# A helical minibinder against a Pseudonocardia nucleoside monophosphate kinase

The target is a nucleoside monophosphate kinase from an unclassified Pseudonocardia, a member of the enzyme family that transfers phosphate between nucleotides.

Target sequence: MSPVNIVLMGPPGSGKGTQAVQLAAALGCEHLSTGALLRAEITAGTPFGEAVAGVVAAGELIPDELVDELVLPRARAAAAAAGYLLDGYPRSLPQAKALLEAEIPPDRVIALDAPAPVLVDRILRRARVEGRADDTPEVIEHRLRVFAESTRPVLDLFAERGLLCTVAATGPPDTVASSILDQLPRKDRLR

The site lies between target residues A44 and E69. One helical stretch presents P47, F48, A51, G54 and V55, a loop supplies P63, and the next helix adds L66. Target glutamates E50, E60, E65 and E69 border this largely nonpolar surface. The binder has 65 residues and meets the site with two helices.

Starting binder: MSIIQMLMELATDAYFRRAKEIKESGASEEEKAKALEILEEQLNDFMYVLNKLRGKELNKMANYI

Predicted starting complex, target first:
Amino acid sequence: MSPVNIVLMGPPGSGKGTQAVQLAAALGCEHLSTGALLRAEITAGTPFGEAVAGVVAAGELIPDELVDELVLPRARAAAAAAGYLLDGYPRSLPQAKALLEAEIPPDRVIALDAPAPVLVDRILRRARVEGRADDTPEVIEHRLRVFAESTRPVLDLFAERGLLCTVAATGPPDTVASSILDQLPRKDRLR
Amino acid sequence: MSIIQMLMELATDAYFRRAKEIKESGASEEEKAKALEILEEQLNDFMYVLNKLRGKELNKMANYI
Repeated sequence: MSPVNIVLMGPPGSGKGTQAVQLAAALGCEHLSTGALLRAEITAGTPFGEAVAGVVAAGELIPDELVDELVLPRARAAAAAAGYLLDGYPRSLPQAKALLEAEIPPDRVIALDAPAPVLVDRILRRARVEGRADDTPEVIEHRLRVFAESTRPVLDLFAERGLLCTVAATGPPDTVASSILDQLPRKDRLR
Repeated sequence: MSIIQMLMELATDAYFRRAKEIKESGASEEEKAKALEILEEQLNDFMYVLNKLRGKELNKMANYI
């Protein structure tokens, strides 16, 4: 059977990164993290990586089309091989449209969801462990609101195409992982 | 200065910086030539994208007139 192509979405504190690693391993697909791809370009000192780092340092936003060019060729290669799990892409409506037009549309988009108080608590607890003192509940709540508002059009687009599955990100990581796997095509899961 | 122009300038600066590092390295002449070829390809691929985006910006401005 064909490889499975997955988009994993979720707000801060949802455990998306942990789930992405576990799911990619379980499905045998390539984990494509936009953040990791950007860091690799920067570490390699490519013209792309250096230019993007400079733009971010200047307080500017990276154009959607550049993120598309970073991610889509790699997603296409992965789709032709073992399949992809996209983590951190798409993050905007233009990016989501680019993905759908790229001849490698996802088979499923998994959106992790949790009540805001749960997310705030998880973020605060992690911040205390990591020694970041400037995160307050109010700052965190604002970031969650901004995330929700910016993400809504992307979720709506995928829902309109019958691709979106929402999974509760509450409870133990293994329970969340099982819930995600239940939403995927059965033949493409690990036996 | 537009974000596209800023990206072009930053990419060009990075290219010359890396090219100098390669030329001044202890690698063999064959290794240097290959590394410079890869670097030039990386720049050209990125500049192609940036020029395409700049063209879209100019077309948007023309459509407002």

All structures and effects described here are model predictions, and none has been tested by experiment. Mutations always refer to the binder. Each mutant is built on, and compared with, the working design, meaning the best one so far.

## Helix 1 and the target's E50 edge

The L7W/A14M mutant is predicted to be a far worse binder than the working design. Binder L7 normally sits among target A51, V55, P63 and L66, while binder A14 lies against target E50. The model cannot place the mutant reliably, so its new contacts are unknown. Both side chains grow, and crowding is a plausible cause, but either could be responsible.

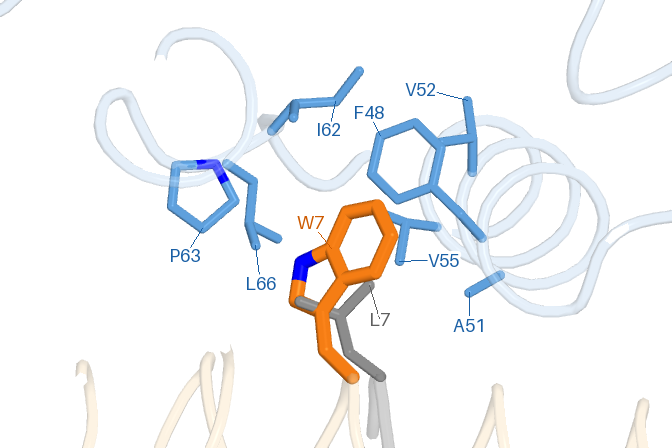
L7W beside target A51, V55, P63 and L66, with the old side chain in gray, the new one in orange and target residues in blue. The close-ups each come from a single predicted structure, whose polar contacts are dashed; the description keeps to bonds found in a majority of the models.

Should R17Y and Q42N be made, recognition of the target is expected to deteriorate sharply. Binder R17 forms a salt bridge with target E50, and Q42 on helix 2 rests against target T46 and P47. Tyrosine cannot supply the positive charge, and asparagine has a shorter reach than glutamine. Either loss might explain why no dependable complex emerges.

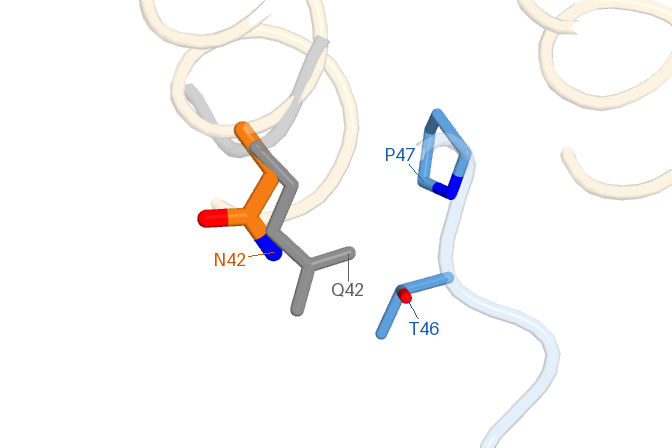
Q42N, overlaid on the earlier pose, near target T46 and P47.

## The two ends of the interface

Per the model, D13A with L53M probably boosts affinity for the target. Binder position 13 has no lasting target contact as either residue. On helix 2, L53 touches target E65 and L66, and M53 keeps both while also reaching target P63. The longer, flexible methionine may cover this nonpolar spot better, although alanine could also help by stabilizing helix 1. Both mutations enter the working design.

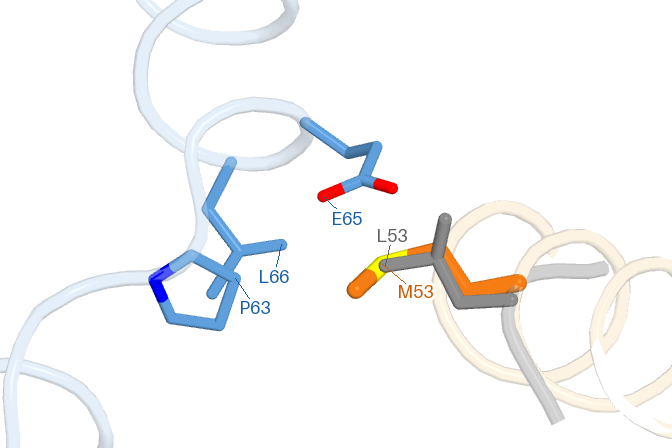
L53M with target P63, E65 and L66.

In the R18Q/L39R mutant, predicted recognition of the target is much poorer than in the working design. Binder R18 only grazes target G45, whereas binder L39 lies against the ring of target P47. The mutant has no well-defined bound position. Putting a charged arginine against a nonpolar proline looks the more disruptive change, though the pair does not separate the two effects.

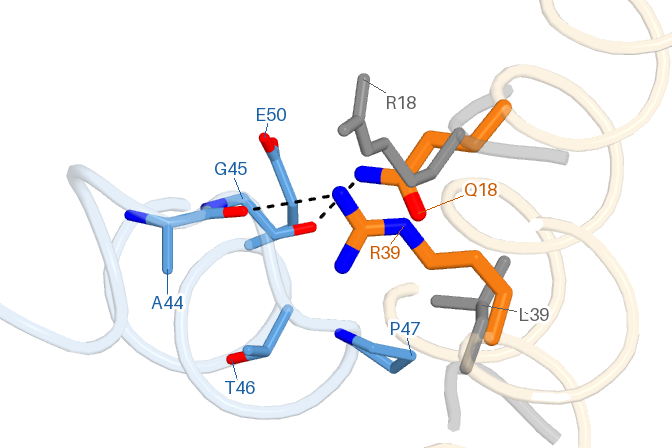
L39R and R18Q near target A44, G45, T46, P47 and E50.

## The nonpolar center

Under I3E and A11F, the computed affinity of this binder moves steeply downward. Binder I3 contacts target V55, E60 and P63, and binder A11 sits against target P47. Glutamate would bring a negative charge next to target E60, while phenylalanine would need much more room than a methyl group. Either could account for the model's failure to settle on a complex.

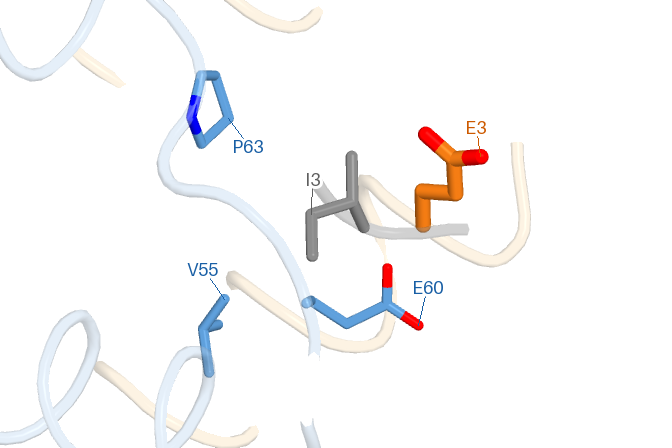
I3E, overlaid on the earlier pose, near target V55, E60 and P63.

The L7V/L10E mutant is modelled as a much weaker binder than the working design. In that design, binder L7 touches target A51, V55 and L66, and binder L10 covers target A51 and G54. No trustworthy arrangement is found for the mutant. Valine may leave a gap, and the small target residues under position 10 offer a glutamate no compensating charge.

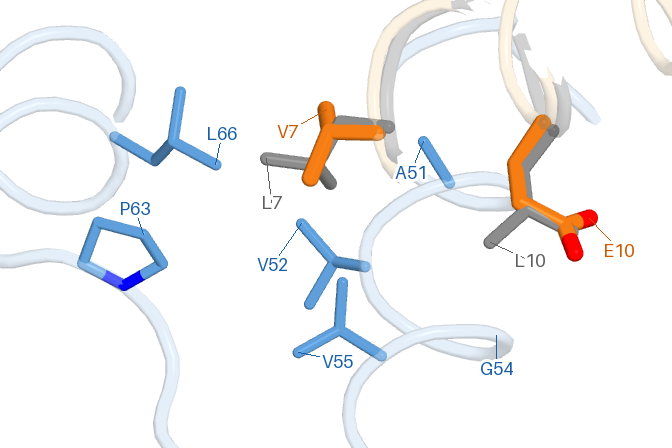
L7V and L10E with target A51, G54, V55 and L66.

Should D45S and F46A be made, predicted recognition will fall off severely. Binder D45 has no persistent target partner, but binder F46 spans target P47, F48, A51 and L66. Alanine removes the whole aromatic ring from this hollow, and the mutant cannot be positioned with confidence. The contacts make F46A the likelier cause.

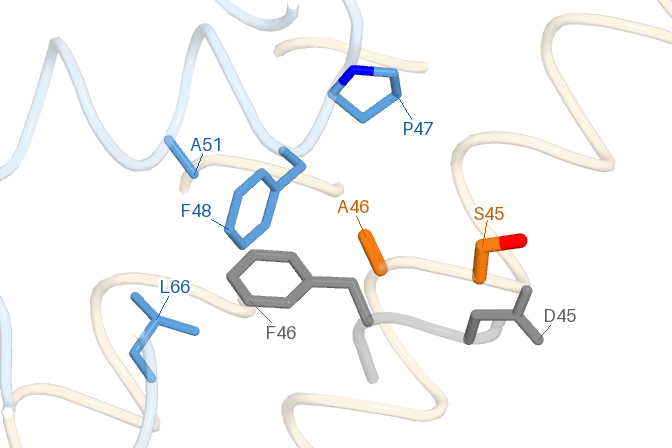
F46A and D45S, with target P47, F48, A51 and L66.

According to the model, L7V with Q42L probably lowers affinity a great deal. Binder position 7 is again shortened over target A51, V55 and L66, while position 42 loses its polar amide beside target T46 and P47. The bound geometry becomes uncertain. Two poor results sharing L7V cast suspicion on the valine, though each includes another interface mutation.

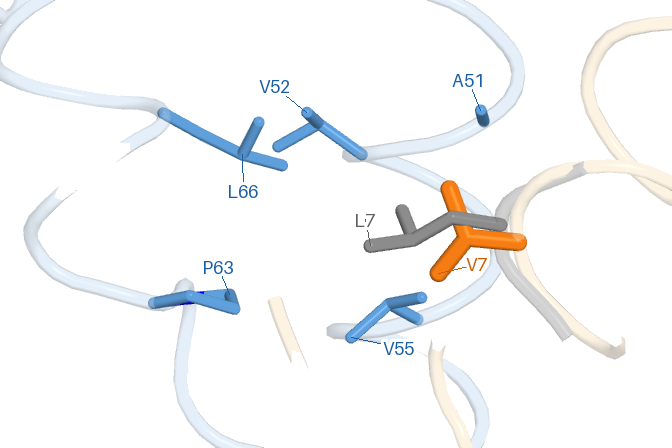
L7V, overlaid on the earlier pose, near target A51, V55 and L66.

In the L43I/F46Y mutant, computed recognition is far poorer than in the working design. Binder L43 touches target P47, next to the hollow that binder F46 fills. Both mutations look conservative, yet no reliable complex results. Tyrosine may push a hydroxyl into nonpolar surroundings near target F48 and L66, or isoleucine, which branches close to the backbone, may fit the helix less well.

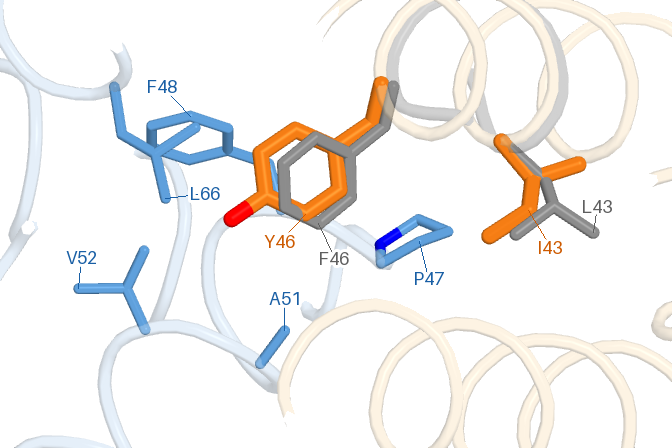
F46Y and L43I, overlaid on the earlier pose, with target P47, F48, A51 and L66.

## Helix 2 and the rim

Under R18K and V49L, predicted affinity moves upward. Binder K18 keeps the positive charge and brushes target A44 as well as G45. Binder L49 lies against target E69, as V49 did. Leucine suits a helix better than valine and may cover more of the glutamate's hydrocarbon stem, but the contacts change too little to assign the gain. Both mutations join D13A and L53M in the working design.

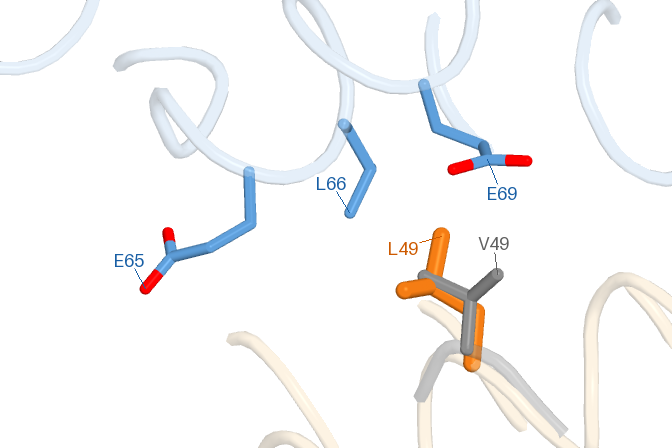
V49L with target E65, L66 and E69.

The I3V/D45S mutant is predicted to be about as good a binder as the working design. Binder V3 retains the contacts of I3 with target V55, E60 and P63, and binder M6 gains one with target A58. Binder position 45 still has no stable partner. Tolerance of D45S here supports F46A as the cause of that earlier loss. Neither mutation is kept.

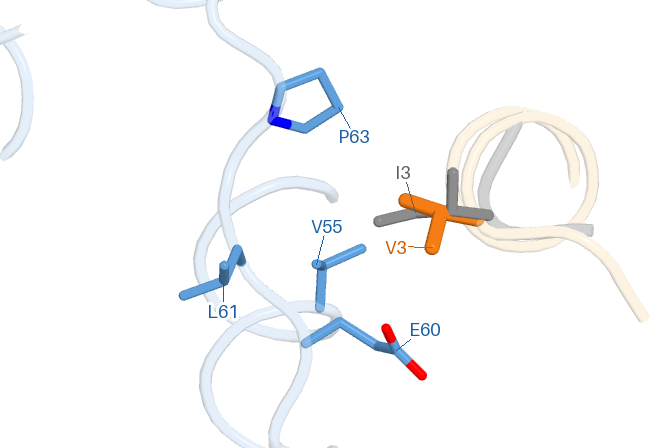
I3V with target V55, E60, L61 and P63.

Should L43Y and Y64Q be made, recognition is expected to continue essentially unaltered. Binder Y43 meets target P47 as the leucine did, and binder position 64 makes no sustained contact before or after. Position 43 thus appears to have room for a ring, which can lie favorably against proline. The working design stays as it is.

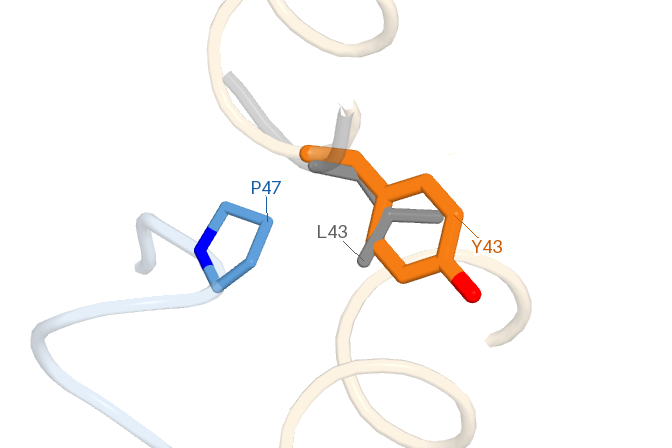
L43Y beside target P47.

## The helix 1 tip and the target's P47

Per the model, I3V with R54Y probably lowers affinity drastically. Binder I3 lies on target V55, E60 and P63, while binder R54 holds no regular contact, and the mutant has no convincing bound position. Since I3V was tolerated alongside D45S, R54Y is the stronger suspect. Direct contacts do not explain this, although the arginine might support the binder's fold or provide longer-range attraction to the acidic site.

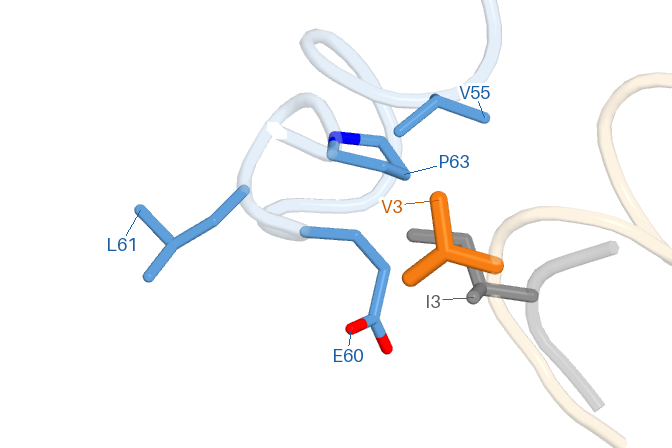
I3V, overlaid on the earlier pose, near target V55, E60, L61 and P63.

In the L7E/A11M mutant, modelled recognition is far below that of the working design. Glutamate would place a charge among target A51, V55 and L66, and methionine would add bulk where binder A11 meets target P47. The model finds no secure placement. Every replacement at binder position 7 or 11 so far has come in a poorly performing pair, which suggests a snug fit without isolating either position.

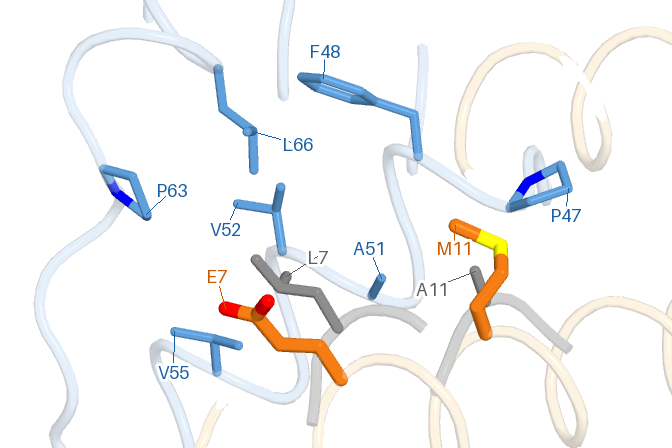
L7E and A11M, overlaid on the earlier pose, with target P47, A51, V55 and L66.

Under I3M and L39I, computed affinity moves downward. Binder M3 still touches target V55 and E60 but loses P63, and binder M6 loses target V55. Binder I39 keeps the contact with target P47. The losses cluster at the start of helix 1, suggesting that methionine fits there less well than a compact, branched side chain, though L39I may contribute. Neither is kept.

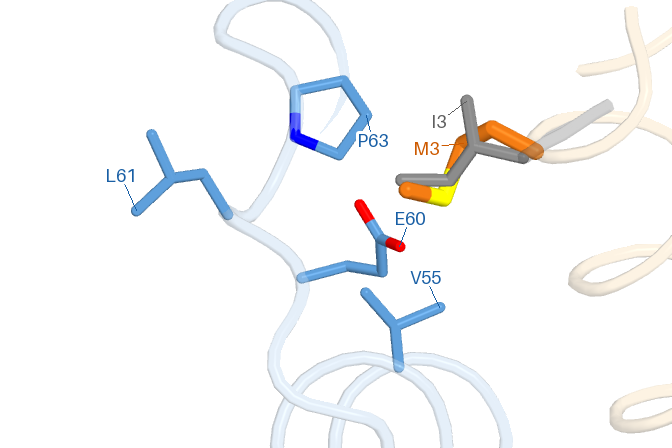
I3M with target V55, E60, L61 and P63.

The I3V/L43Y mutant is predicted to bind about as well as the working design. Binder V3 again holds target V55, E60 and P63, and binder Y43 holds target P47, although binder A11 loses its contact with that proline. Each mutation has already appeared in a neutral pair, and combining them brings no evident gain. The working design is unchanged.

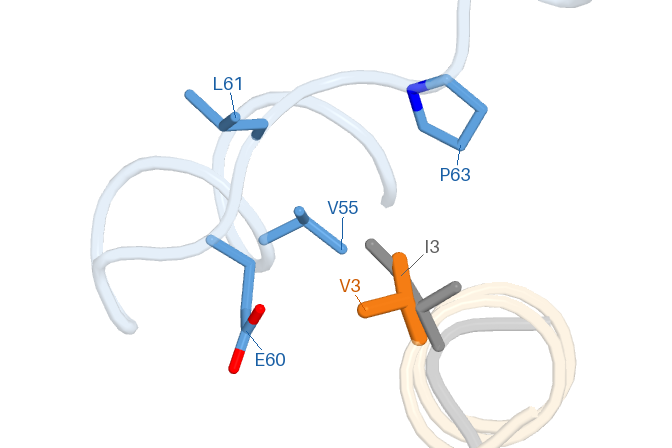
I3V beside target V55, E60, L61 and P63.

Should I3A and R17M be made, recognition is predicted to deteriorate greatly. Alanine removes most of the side chain that meets target V55, E60 and P63, and methionine cannot form the salt bridge to target E50. No credible complex is obtained. Both mutants lacking binder R17 fare badly, consistent with a role for its charge, but each carries a second mutation.

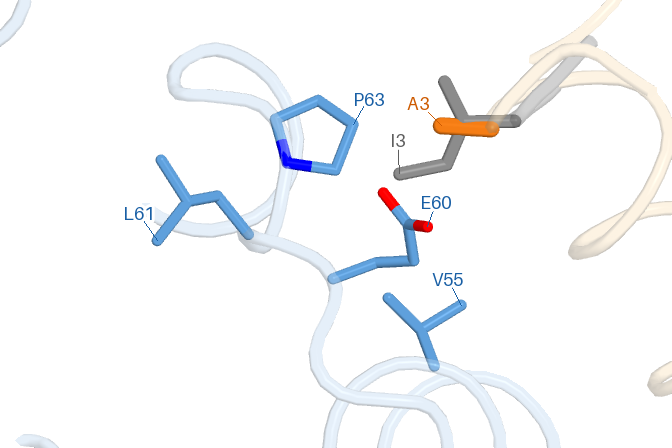
I3A with target V55, E60, L61 and P63.

## What the target asks of a binder

The best design overall carries D13A, R18K, V49L and L53M. It is predicted to bind far better than the starting design, and its interface is modelled with confidence.

Final binder: MSIIQMLMELATAAYFRKAKEIKESGASEEEKAKALEILEEQLNDFMYLLNKMRGKELNKMANYI

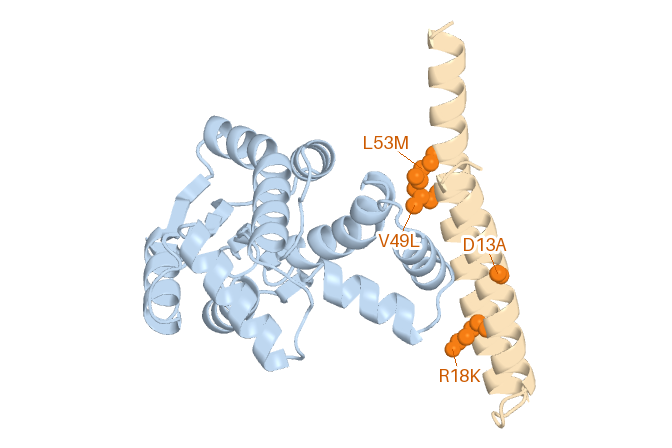
The final complex, with the target in pale blue, the binder in pale orange and side chains that differ from the start as orange spheres.

Because the mutations come in pairs, preferences at single positions are inferences. The predictions favor a closely fitted nonpolar center: binder L7 and L10 over the target surface around A51, M6 against target V55, and F46 in the hollow formed by target P47, F48, A51 and L66. Binder position 3 suits a branched nonpolar residue, isoleucine or valine. Around target P47, the favored arrangement is a small A11 with L39 and Q42, while position 43 accepts leucine or tyrosine.

At the edges, the predictions favor binder R17 paired with target E50, L49 against target E69, and M53 reaching target P63, E65 and L66. The last two come with A13 and K18, which may share the credit. Binder positions 45 and 64 appear permissive, whereas R54 seems worth retaining despite its lack of a steady contact.

The predictions disfavor charges at binder positions 3, 7, 10 and 39, extra bulk at 7, 11 and 14, shorter side chains at 7 and 46, and alanine or methionine at 3. Loss of the charge at 17 also looks risky, as does even an added hydroxyl on F46.